# Shaping a nanobody against Ribonuclease BN

A phenylalanine on a helix is the most distinctive residue of this site on Ribonuclease BN from Metallosphaera tengchongensis. Leucines and a methionine lie around it, along with polar side chains that include a glutamate, a threonine and an arginine.

Target sequence: MLNFDNMIWNKLVVYLDLRMKGKKVSFLNLGSSLGISDKSNKLNAIVFTISENENIDLNKVIEVLSFAKTMRIEALMAIVDKYGDITYYNLEEISLHK

Starting binder, a 116-residue nanobody: QVQLVESGGGLVRTGGSLRLSCAASGSISGIKFVKWYRQAPGLQREWIATILSSGSTVYASSVEGRFTGSRENEETVYLYLNNLEPEDTAVYYCEVKLLGQEPTYWGQGTQVTVSS

Numbering runs sequentially along each chain and follows no antibody scheme. All structures here are predicted, and the binding outcomes are computed from them, not measured.

At the start, the binder's framework residue W47 and CDR2 residues T50, L52 and V58 surround the target's F67. In CDR1, F33 and K35 meet the target's T70. Elsewhere in CDR2, S56 hydrogen bonds to the target's E63, and the backbone of T57 and Y59 bonds to the target's N29. Each variant is made from the running best, which begins as this design.

## CDR1 and CDR2 along the target helix

The first variant pairs F33L in CDR1 with S56K in CDR2. This form of the binder is predicted to grip the target far less tightly than the starting design. Before the swaps, F33 rests on the target's T70 and S56 bonds to its E63. Leucine removes the flat ring, while lysine replaces a short hydroxyl side chain with a long, charged one. The variant cannot be placed reliably on the target, and neither swap can be blamed alone.

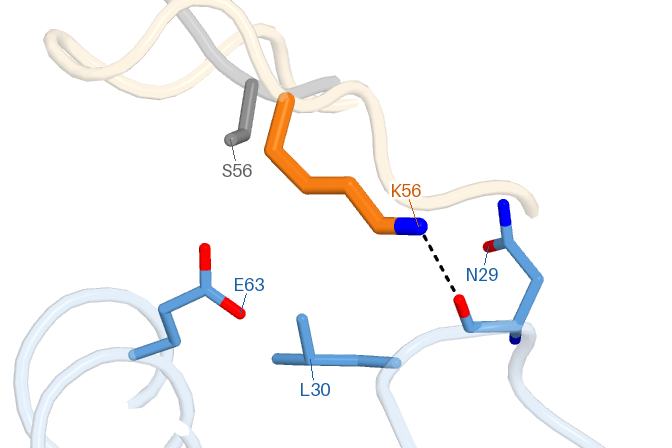
S56K near target residues N29, L30 and E63, with the old side chain in gray, the new one in orange and the target's residues in blue. The close-ups each come from a single predicted structure, whose polar contacts are dashed; the discussion ignores those that don't recur across predictions.

If L52Q in CDR2 is tested alone, it should come out far behind the running best. The binder's leucine lies against the target's F67 and T70, and with glutamine no dependable binding arrangement emerges. A likely reason is that an amide pays to shed its water and gets little back from a phenylalanine ring.

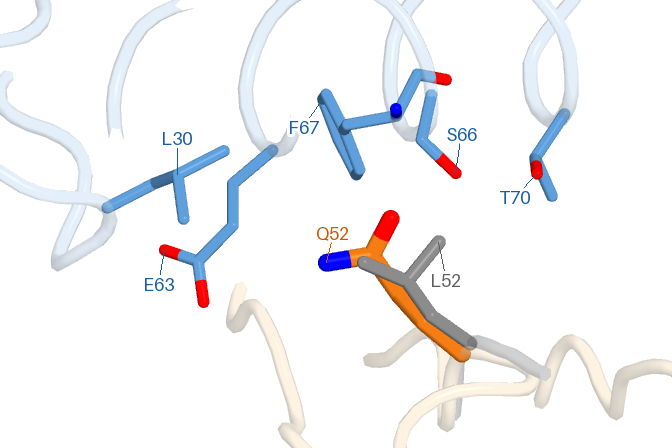
L52Q with the target's L30, E63, S66, F67 and T70.

According to the prediction, the variant with F33N in CDR1 and S53N in CDR2 binds the target better than the running best. Where F33 only leans on the target's T70, N33 keeps that contact and hydrogen bonds to both S66 and T70. An amide plausibly suits these hydroxyls better than a ring does. Binder position 53 has no lasting contact before or after, though an indirect contribution remains possible.

Nearby, the binder's S54 gains a hydrogen bond to the target's E63, while K35 loses its bond to the target's T70 backbone. Both swaps are carried forward.

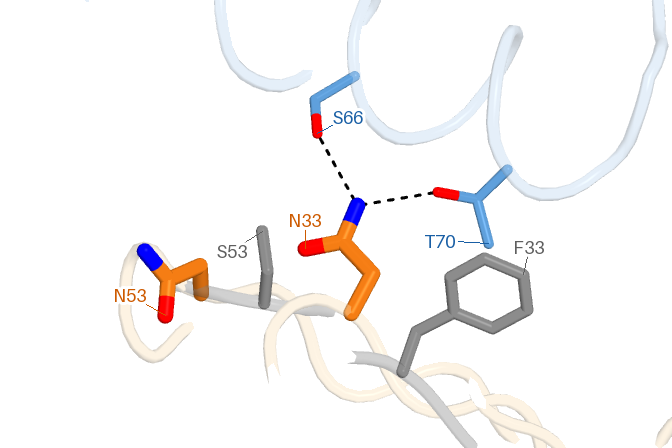
F33N and S53N with the target's S66 and T70.

## The CDR2 turn and the target's E63

For the variant with S56W in CDR2 and T104Q in CDR3, the modelled interface binds far worse. The binder shifts on the target, and position 56 gives up its bond to the target's E63. The tryptophan instead bonds to the target's N55 and lies against a different patch, including I56, L58 and H97. The binder's T104 only grazes the target's R72, and Q104 finds no regular partner. The bulky ring may not fit the original arrangement, although the swaps are not tested separately.

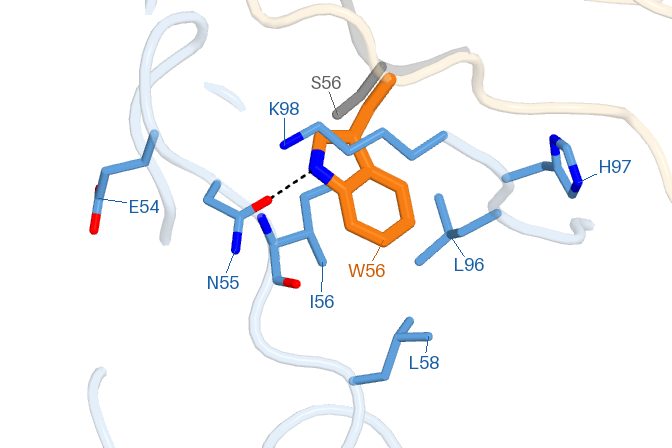
S56W, with the old binder laid onto the new pose, near target residues including N55, I56, L58, L96, H97 and K98.

The S54Y and T104P form of the binder is expected to grip the target much less tightly. In CDR2, S54 sits against the target's E63 and hydrogen bonds to it, whereas tyrosine hardly reaches it. In CDR3, proline brushes the target's R72 much as threonine does. Tyrosine may hold its hydroxyl too far out to replace serine's, but proline could also disturb the binder's backbone.

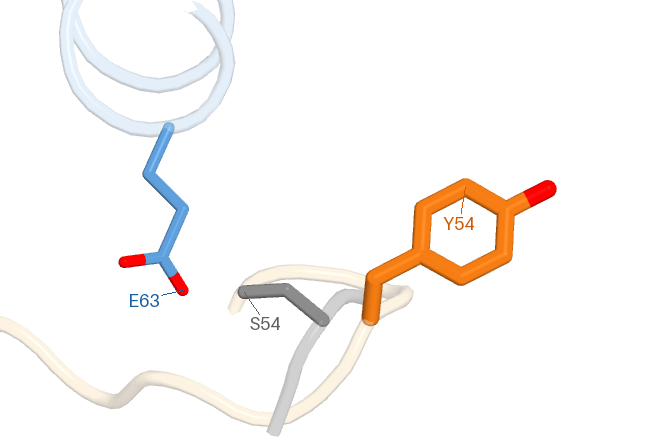
S54Y beside the target's E63.

Tested by itself, S56R should finish far behind the running best. The serine's hydrogen bond to the target's E63 becomes a salt bridge, and the arginine also lies against the target's L30. That looks attractive on paper, so the contacts do not explain the result. Pairing opposite charges is no guarantee of improvement.

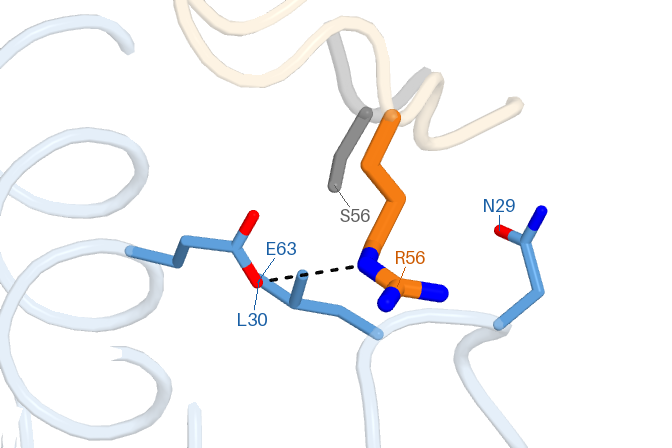
S56R with the target's N29, L30 and E63.

The prediction has the N33T and S56K variant binding about as well as the running best. T33 still touches the target's T70 but lacks asparagine's hydrogen bonds. K56 lies along the target's L30 and E63 and bonds to the backbone of its N29. The binder's S54 lets go of E63, while its K35 regains the bond to the T70 backbone. Gains and losses may cancel, and a long, positive side chain at 56 is evidently tolerable in this pairing. Neither swap is kept.

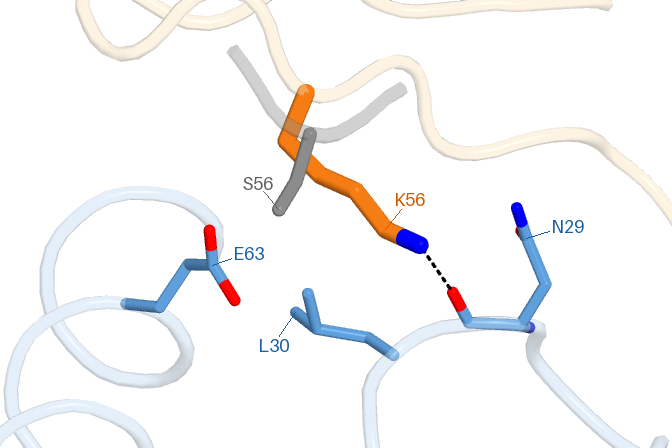
S56K with the target's N29, L30 and E63.

## Around the target's F67 and T70

For the L52F variant, the computed interface binds far worse. In the running best, L52 fits among the target's L30, E63 and F67, but with phenylalanine the binder has no convincing placement. Since polar glutamine also fares badly here, the position probably needs leucine's size and shape as well as its greasiness.

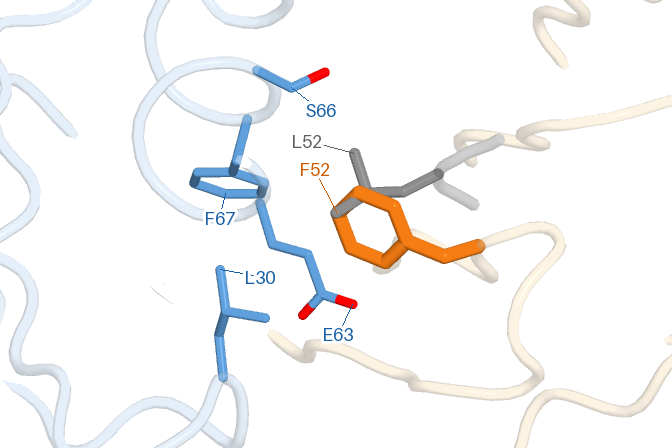
L52F among the target's L30, E63, S66 and F67.

With T50N and T57A, both in CDR2, the binder is predicted to hold the target far less tightly. T50 touches the target's F67, and T57 bonds through its backbone to the target's N29. The variant's own contacts are too uncertain to read. Alanine could in principle keep a backbone bond, which casts some suspicion on the more polar asparagine beside F67, but either swap could be responsible.

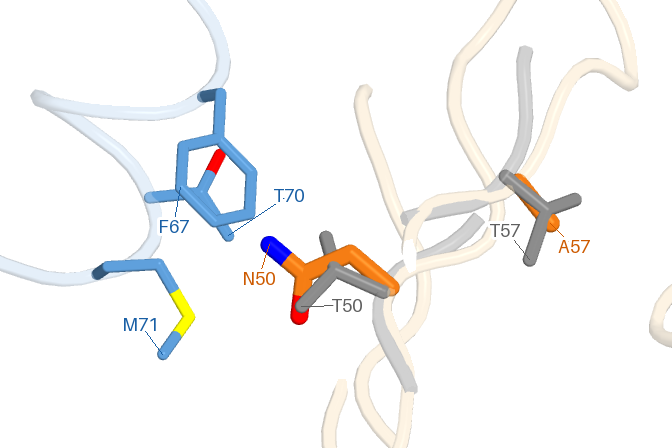
T50N and T57A, laid onto the earlier design's pose, with the target's F67, T70 and M71.

If N33Y and S56R are tested together, they should land far behind the running best. They remove the amide that bonds to the target's S66 and T70 and the hydroxyl that bonds to its E63, and no trustworthy complex results. S56R is already very costly alone, so this says little about tyrosine at 33.

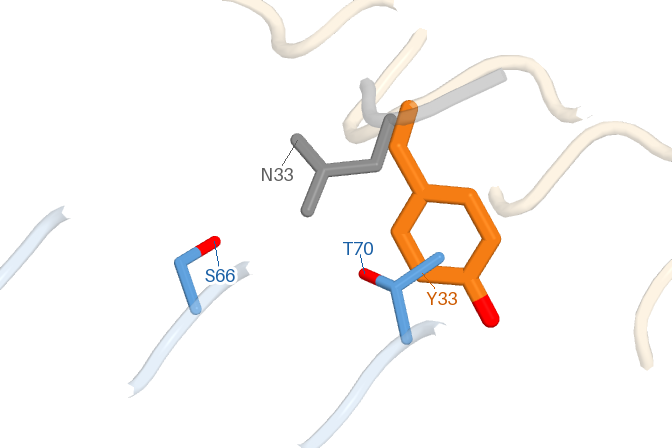
N33Y, laid onto the earlier design's pose, with the target's S66 and T70.

According to the prediction, the L52Q and S54D variant binds far worse than the running best. Where it would sit is unclear. L52Q repeats a swap that is damaging by itself, taking leucine away from the target's F67. Aspartate may add to the trouble by putting a negative charge where serine donates a hydrogen bond to the target's negative E63.

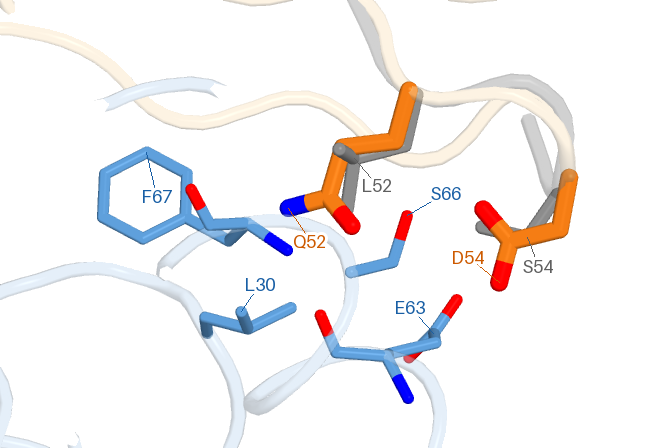
L52Q and S54D, laid onto the earlier design's pose, with the target's L30, E63, S66 and F67.

For the N33R and L52V variant, the interface is expected to bind far worse. The model settles on no clear arrangement, so only the old contacts offer clues. Valine is shorter than leucine and may fall short of the target's F67, while arginine may be too long to copy N33's bonds to the target's S66 and T70.

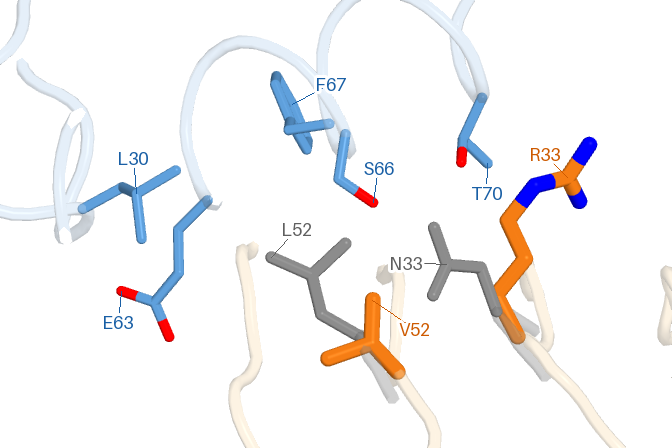
L52V and N33R, laid onto the earlier design's pose, with the target's L30, E63, S66, F67 and T70.

The form carrying V58L in CDR2 and K97W in CDR3 is computed to grip far less tightly. V58 nestles against the target's L28, L30 and F67, whereas K97 has no consistent partner on the target. Both swaps add bulk, and the variant cannot be positioned with any certainty. Leucine may crowd a snug hydrophobic patch, or tryptophan may upset CDR3.

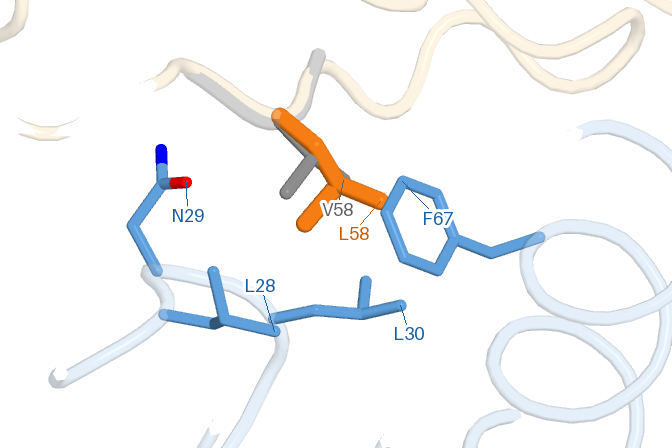
V58L, laid onto the earlier design's pose, with the target's L28, N29, L30 and F67.

Put to the test, N33Q with T50I should trail the running best by a wide margin. Glutamine moves the amide that bonds to the target's S66 and T70 outward by one carbon. Isoleucine replaces the threonine hydroxyl with a larger, greasy group beside the target's F67. These modest changes may spoil a close fit, but there is no reliable structure to confirm it.

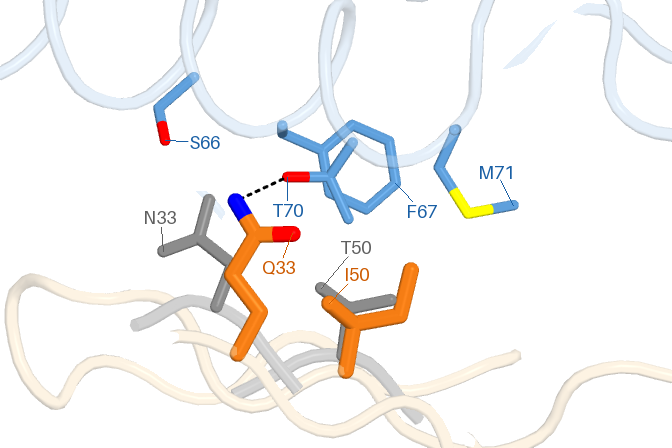
T50I and N33Q with the target's S66, F67, T70 and M71.

## The polar flanks, from E63 to R72

By the prediction, the variant with V34A in CDR1 and S56T in CDR2 binds better than the running best. T56 keeps the hydrogen bond to the target's E63 and also presses against that residue, as suits a side chain that retains the hydroxyl and adds only a methyl. Binder position 34 makes no persistent target contact in either form, though it could influence its neighbors.

The binder's K35 recovers its bond to the target's T70 backbone and T50 meets the target's M71, while N33 loses its bond to the target's S66. The credit cannot be divided, and both swaps are carried forward.

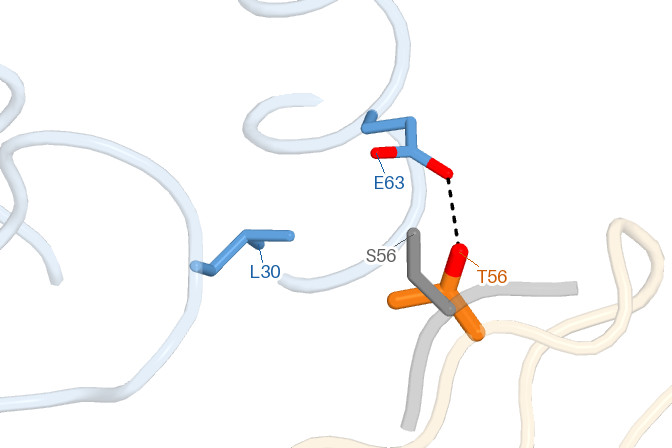
S56T with the target's L30 and E63.

For the K97E variant, the predicted interface binds better. Lysine at this CDR3 position has no stable hold on the target, but glutamate accepts a hydrogen bond from the target's T70. The binder's E95 also gains a salt bridge to the target's R72, although its T50 and T56 lose some packing. Besides adding a bond, the charge reversal probably makes this part of CDR3 more welcoming to that arginine. As the only swap, K97E earns the credit and joins the running best.

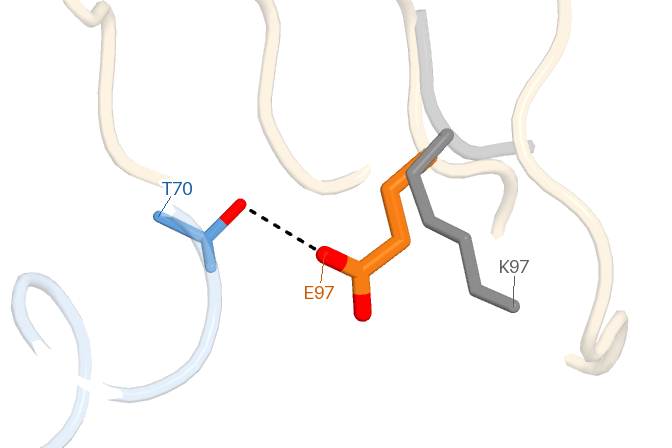
K97E beside the target's T70.

## CDR2 between the target's loop and helix

The T57N and V58T form of the binder is predicted to grip much less tightly. In the running best, T57 bonds through its backbone to the target's N29, and V58 contacts the target's L28, L30 and F67. The variant yields no credible placement. Threonine has nearly valine's shape but brings a hydroxyl into that greasy patch, a plausible cost that cannot be separated from the effect of T57N.

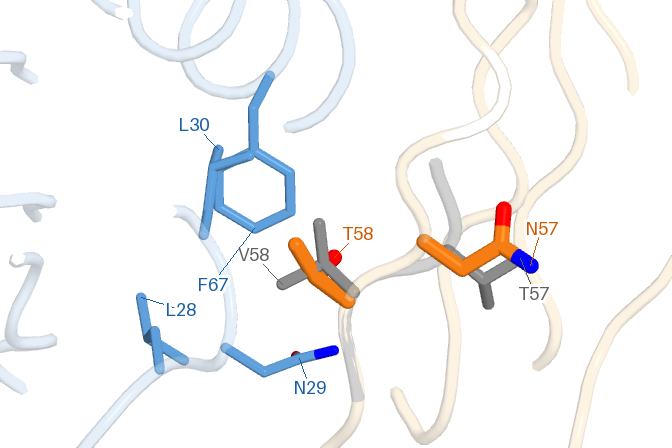
V58T and T57N, laid onto the earlier design's pose, with the target's L28, N29, L30 and F67.

If L52N is tested, it should come out far behind the running best. Asparagine still touches the target's F67, as leucine does, but the binder's S54 and T56 both lose their hydrogen bonds to the target's E63. This suggests that leucine helps position the CDR2 turn as well as covering the ring. The swap is dropped.

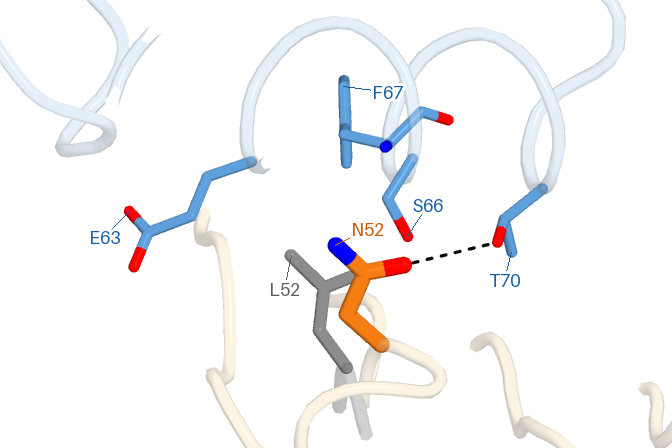
L52N with the target's E63, S66, F67 and T70.

## The interface as a whole

The overall best design carries F33N, V34A, S53N, S56T and K97E. It is predicted to bind far better than the start, and its interface is modelled with confidence.

Final sequence: QVQLVESGGGLVRTGGSLRLSCAASGSISGIKNAKWYRQAPGLQREWIATILNSGTTVYASSVEGRFTGSRENEETVYLYLNNLEPEDTAVYYCEVELLGQEPTYWGQGTQVTVSS

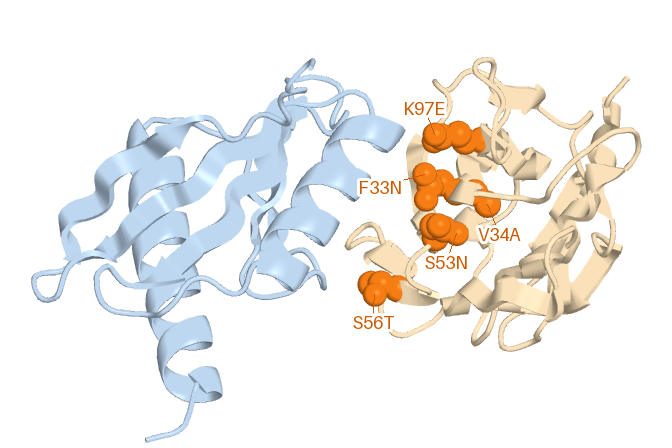
The whole final complex, with the target in pale blue, the binder in pale orange and the side chains that differ from the start as orange spheres.

The predictions favor a closely fitted, mostly hydrophobic center over the target's F67, built from the binder's W47, T50, L52 and V58. Leucine at 52 has the firmest support, since glutamine, asparagine and phenylalanine each do far worse as single swaps. The case for T50 and V58 rests on paired swaps, and W47 is never varied.

Around that center, they favor well-placed polar groups. Small hydroxyl side chains at binder positions 54 and 56 meet the target's E63, and the backbone at 57 and 59 holds its N29. The binder's N33, K35 and E97 gather at the target's T70, with E95 pairing with its R72. Among the kept swaps, only glutamate at 97 is shown to help alone.

The things to avoid, on these predictions, are replacing the binder's L52 and putting arginine at 56. More tentatively, they argue against bulky or acidic side chains at 54, tryptophan at 56, and extra size or polarity at 50 and 58.